# Minibinder substitutions against a DUF2087 protein

The target is a DUF2087 domain-containing protein from Actinomycetes, possibly a single domain of it. Its binding site consists mostly of loops, with a hydrophobic patch and a strand tryptophan bordered by charged residues.

Target sequence: MTTEPNPTEQLPGDPERFLRNGRLEGMPRRWRDKLAVTRYLAARAMPVLLEPFTERELTDRLSELAQDPAGLRRAMVDQGLVQRTRDGAEYWRTERTEYDHP

Starting 77-residue minibinder: SPALERYLGILRNFEQEAVREVREAGDPRAGEKIGRIKALHAKHVELVRAVSKADDMRAILKGFWRDLEKVLNEPQS

Structure prediction before any mutation:
């Protein structure tokens, strides 16, 4: 007895499908896909909750994961996954995702 | 100083987020862990206030994060 396939086509699929050679070349336009890939990449770039990064440290990590690291960083902040100081001096992830490793 | 205010704000946020994490986990040791988190916060506030350079304050923040991680990763049993 299988529970797959899921009857709703609106559920996000594997976010890895949006990566080419392990990198996001463009942000998906569908909000669910954008949400899934951003959560996936946030968990990869910032695997430990609250671990602080400077903007440069975070952008360097994101450049390994996305062609537009600043855009991905902005999406992570906009989605509430990542907090930052008003001046952008420090960034840290405050939200768990389904892609976190134990 | 602006640097001091920045790092005190981050320390406060880390304390609040760590406390929230403990409560949401349903940890039977939550009261003990929260007490330790608050003590760690108070200690690192004093350390940050004792230095003048932003780089030294950042190093103290990283130390606080490492100490918080140890508390949060302790087994619940």
């Amino acid at each position: 007895m299988t529970t797959e396939p899921n009857p709703t086509e609106q559920l996000p699929g594997d976010p890895e499908r949006f990566l080419r050679n392990g990198r996001l070349e463009g942000m998906p336009r569908r909000w669910r896909d954008k949400l899934a890939v951003t959560r996936y990449l946030a968990a990869r770039a910032m695997p430990v909750l609250l671990e602080p990064f400077t903007e440069r440290e975070l952008t360097d990590r994101l450049s390994e994961l996305a062609q537009d690291p600043a855009g991905l960083r902005r999406a992570m902040v906009d989605q509430g996954l990542v907090q930052r100081t008003r001046d952008g001096a420090e960034y840290w992830r405050t939200e768990r995702t389904e892609y976190d490793h134990p | 100083s602006p640097a001091l205010e920045r790092y005190l704000g981050i320390l406060r946020n880390f304390e609040q987020e760590a406390v929230r994490e403990v409560r949401e986990a349903g940890d039977p040791r939550a009261g003990e862990k929260i007490g330790r988190i608050k003590a760690l916060h108070a200690k690192h506030v004093e350390l940050v206030r004792a230095v003048s350079k932003a780089d030294d304050m950042r190093a103290i923040l990283k130390g606080f994060w490492r100490d918080l991680e140890k508390v949060l990763n302790e087994p619940q049993s």

All effects on binding described here come from structures predicted by computer, not from experiments. Each variant is built on and compared with the baseline, the best design so far.

## N13L

N13L is predicted to bind far worse and is dropped. Binder N13, on helix 1, lies against target W92 and hydrogen-bonds to it. Leucine cannot form that bond, which may explain why the variant has no reliable modelled placement.

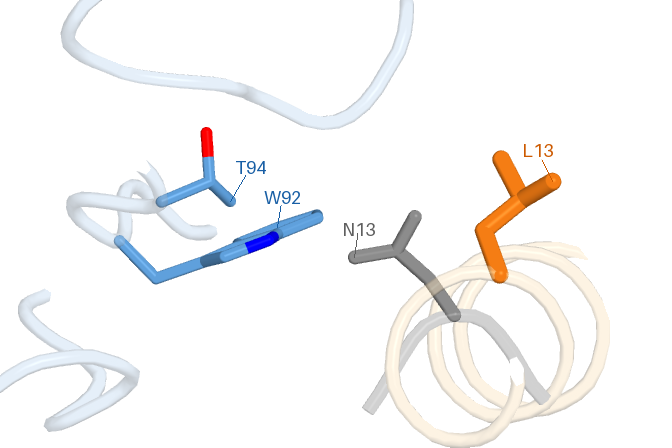
N13L overlaid on the earlier pose, with the old side chain gray, the new one orange, and target W92 and T94 blue. Only one of the repeated predictions is pictured each time, with dashes for its possible hydrogen bonds; the text counts only contacts that most of the models share.

## I10V+R12K+W65F

With I10V+R12K+W65F the modelled interface improves greatly, giving a new baseline. On helix 1, the smaller V10 keeps target W92 but gives up T85 and E90, while position 12 makes no consistent contact either way. On helix 3, F65 covers target V48, L50, E51 and P52 as tryptophan does, without the hydrogen bond to the L49 backbone. Binder L61 also gains contact with target E90. Smaller side chains may let the helices settle better, but no single substitution can be credited.

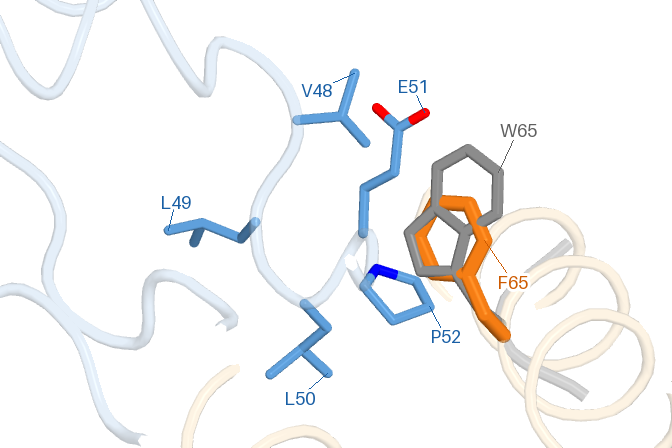
W65F beside target V48, L49, L50, E51 and P52.

## D27S

D27S is predicted to be strongly deleterious and is not kept. Binder D27 sits in a loop with no lasting target contact, so contacts do not explain the result. The aspartate might support the binder's own fold.

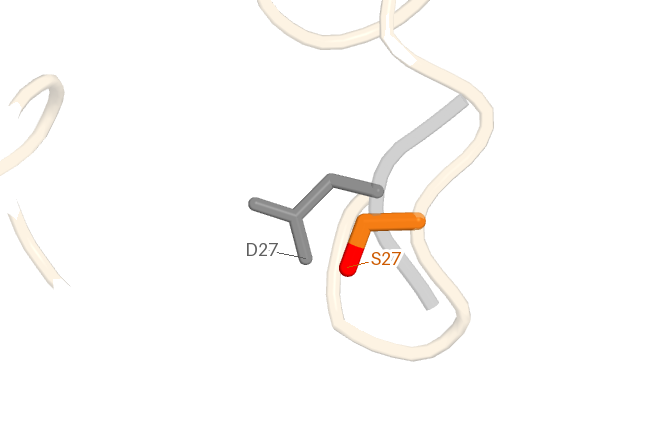
D27S overlaid on the earlier pose, with no target residue near enough to draw.

## R6H

The modelled interface deteriorates sharply with R6H, so the baseline stands. R6, on binder helix 1, rests against target T85 and A89 and forms a salt bridge with D87. Histidine, shorter and mostly uncharged, probably cannot maintain that pairing.

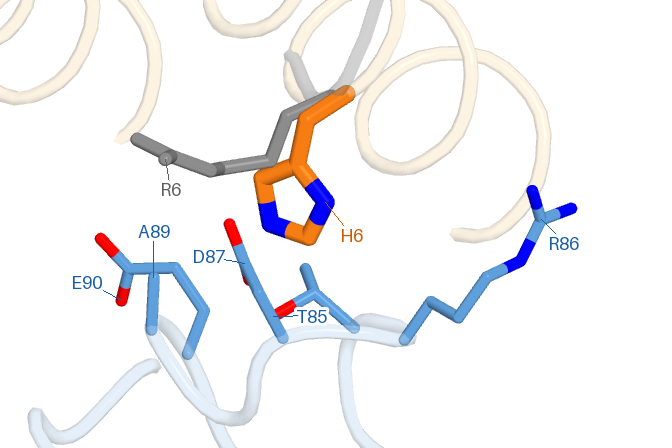
R6H overlaid on the earlier pose near target T85, D87 and A89.

## R20H

R20H is predicted to bind better and joins the baseline. On binder helix 1, R20 forms a salt bridge with target E95, whereas H20 has no persistent target contact. The bridge appears dispensable, though its loss does not explain the gain.

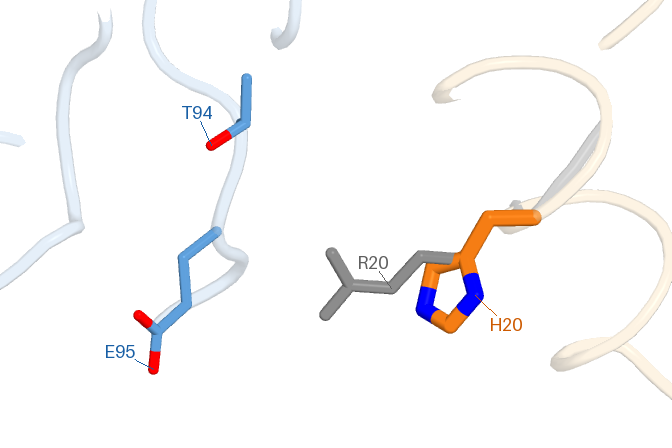
R20H near target T94 and E95.

## R6N+Y7R+L61H

R6N+Y7R+L61H is predicted to be very harmful and is discarded. In the baseline, binder R6 pairs with target D87, binder Y7 hydrogen-bonds to target E90, and L61 on binder helix 3 meets target P52 and E90. The variant finds no convincing placement, and any of these disruptions could be responsible.

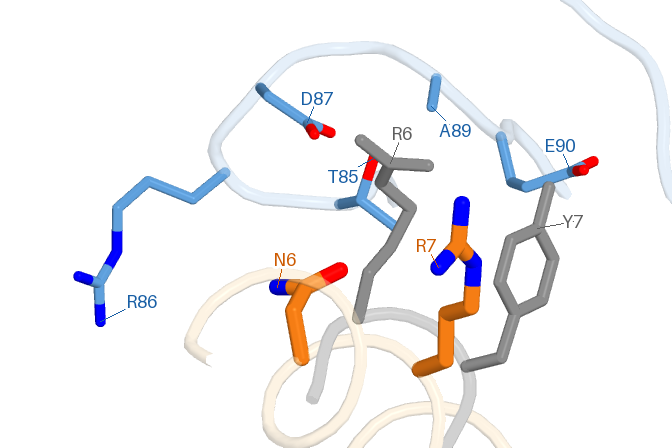
R6N+Y7R overlaid on the earlier pose near target D87 and E90.

## F65E

Predicted binding is far worse with F65E, so phenylalanine stays. Its ring covers target V48, L50, E51 and P52. Glutamate would put a negative charge on a largely nonpolar surface beside another acid, a likely mismatch.

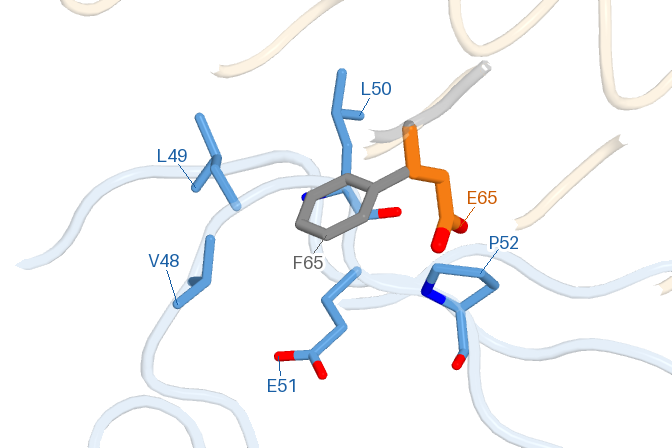
F65E overlaid on the earlier pose beside target V48 through P52.

## R6Y+E21Q+R58T

R6Y+E21Q+R58T is predicted to be highly deleterious and is set aside. It removes the charges behind salt bridges from binder R6 to target D87, binder E21 to target R96, and binder R58, on helix 3, to target E57 and E90. Lost charge pairing is a plausible cause, though the individual costs are unknown.

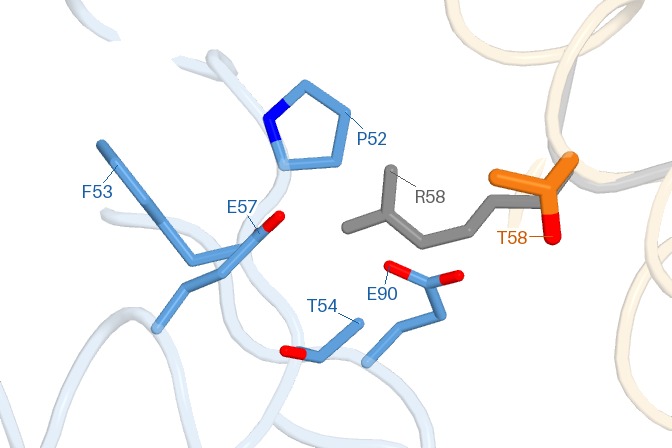
R58T overlaid on the earlier pose near target T54, E57 and E90.

## R6K+L61R+F65W

With R6K+L61R+F65W the modelled interface deteriorates severely, leaving the baseline unchanged. Tryptophan at binder position 65 is accommodated in the starting design, so suspicion leans toward the other substitutions. Lysine may pair less well with target D87, and arginine brings bulk and charge where leucine meets target P52.

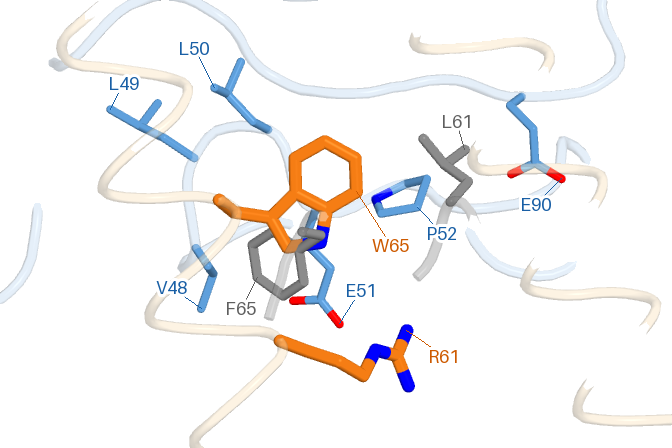
L61R+F65W beside target V48 through P52 and E90.

## F14V+R58H+F65K

F14V+R58H+F65K is predicted to bind much worse and is dropped. F14, on binder helix 1, touches target L50, P52 and W92, sharing a patch with binder F65. Removing both rings probably strips away hydrophobic packing, while histidine is unlikely to keep the salt bridges of binder R58.

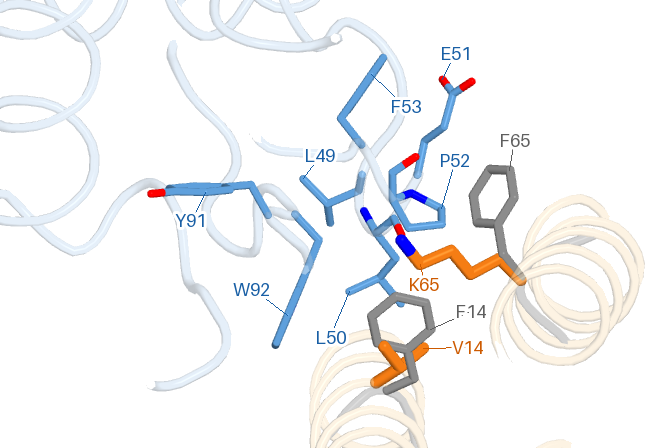
F14V+F65K overlaid on the earlier pose near target L50, P52 and W92.

## Y7L+R58N+L61V

The combination Y7L+R58N+L61V is predicted to be very harmful and is not retained. All three original binder residues contact target E90. Losing the tyrosine hydroxyl, the arginine charge and some of the leucine's reach may leave that glutamate poorly partnered.

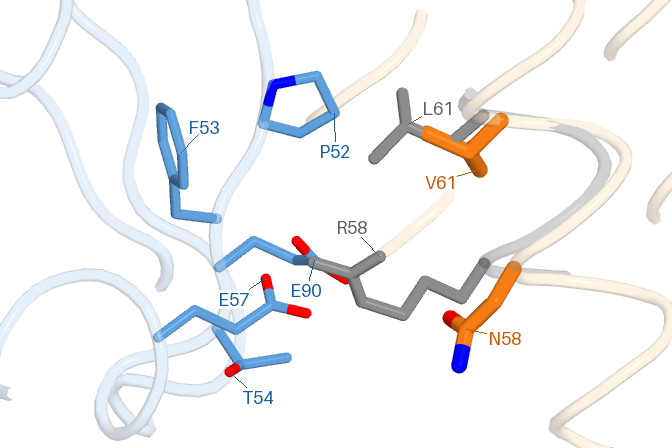
R58N+L61V overlaid on the earlier pose near target P52, E57 and E90.

## F14L+E17D+R58I

For F14L+E17D+R58I, predicted binding is far worse, and the baseline holds. Aspartate shortens binder E17, which lies along target L50 and T94, and leucine replaces the ring facing target W92. Isoleucine cannot form salt bridges with target E57 and E90. With no dependable placement, these possible costs cannot be separated.

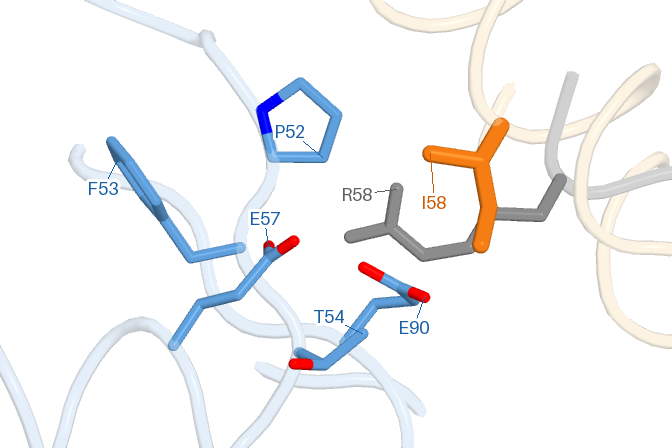
R58I near target T54, E57 and E90.

## V10Y+A18V+E21Q

V10Y+A18V+E21Q is predicted to be strongly deleterious and is discarded. On binder helix 1, V10 meets target W92, A18 grazes target L50, and E21 contacts target L49 and R96. Larger side chains may crowd this face, and glutamine forfeits the salt bridge.

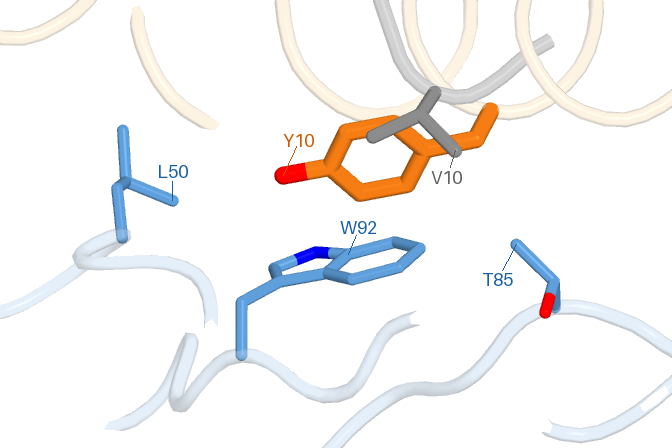
V10Y overlaid on the earlier pose near target L50, T85 and W92.

## E69N

The modelled interface improves with E69N, which enters the baseline. Both side chains, on binder helix 3, only brush target V48, so contacts offer no explanation. Removing a negative charge near a rather acidic site might help.

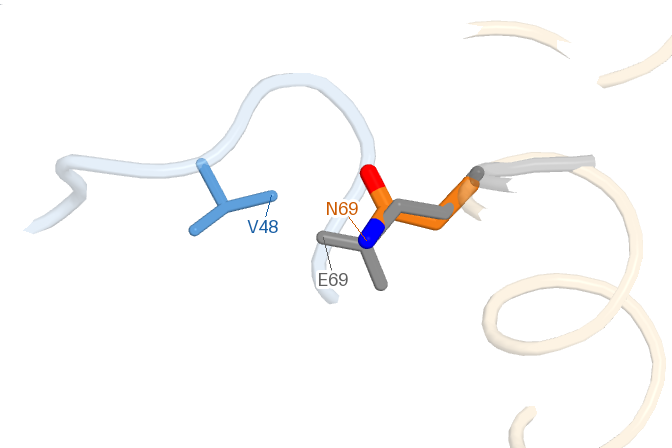
E69N near target V48.

## V10I+F14L+E17V

V10I+F14L+E17V is predicted to be roughly neutral and is not adopted. Binder I10 regains target T85 and E90, binder L14 keeps target L50 and W92 but loses P52, and binder V17 preserves contact with target L50 and T94. Position 17 seems to need packing more than charge. Because L14 is tolerated here, E17D or R58I looks the likelier problem in F14L+E17D+R58I.

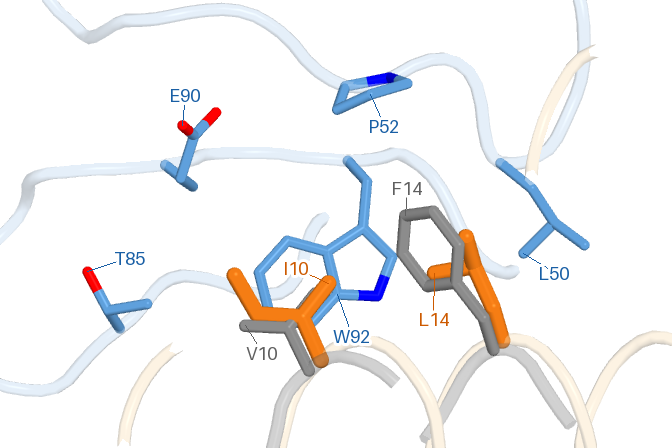
V10I+F14L among target L50, P52, T85, E90 and W92.

## R6K+E17D+F65M

R6K+E17D+F65M is predicted to bind far worse and is dropped. Each substitution preserves charge or hydrophobicity but alters shape. Lysine lacks arginine's broad head for target D87, aspartate has less reach toward target L50 and T94, and methionine offers no ring to the target loop from V48 to P52. Geometry probably matters at one or more of these positions.

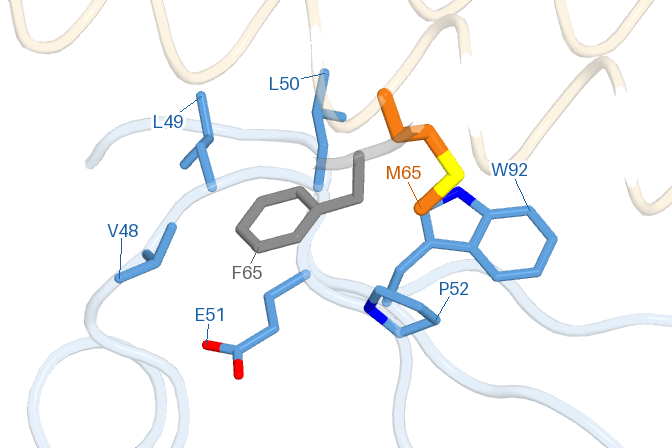
F65M beside target V48 through P52 and W92.

## Final design

The best design is I10V+R12K+R20H+W65F+E69N. It has a confidently modelled interface and is predicted to bind far better than the start.

Final sequence: SPALERYLGVLKNFEQEAVHEVREAGDPRAGEKIGRIKALHAKHVELVRAVSKADDMRAILKGFFRDLNKVLNEPQS

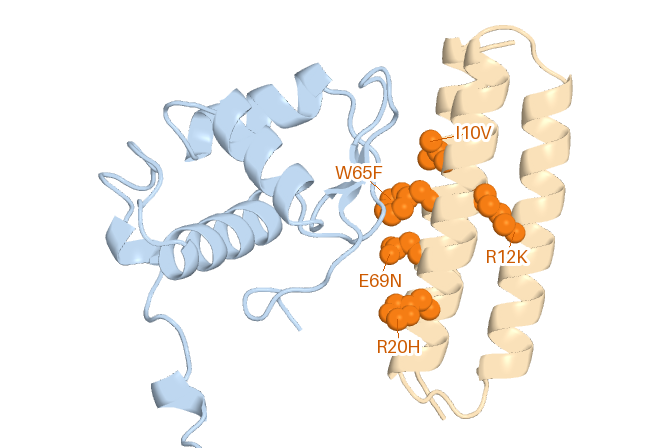
The final complex, with the target pale blue, the binder pale orange and side chains that differ from the start as orange spheres.

## What the target wants

The predictions favor a hydrophobic center on binder helices 1 and 3, facing target L50, P52 and W92. It takes valine or isoleucine at 10, phenylalanine at 14 (leucine passes in one combination), leucine at 61 and phenylalanine at 65, with glutamate or possibly valine packing at 17.

Around this center, they favor matched polar partners: binder R6 for target D87 and binder N13 for target W92, both supported by single substitutions. Binder Y7 for target E90, binder R58 for target E57 and E90, and binder E21 for target R96 rest on contacts and combined variants only. At the binder's edge, histidine at 20 and asparagine at 69 are preferred.

The predictions argue against charge at binder position 65, histidine at 6, leucine at 13 and serine at 27, even though that loop residue lies outside the interface. Less certainly, they disfavor a bulky residue at 10, aspartate at 17 and polar residues at 61.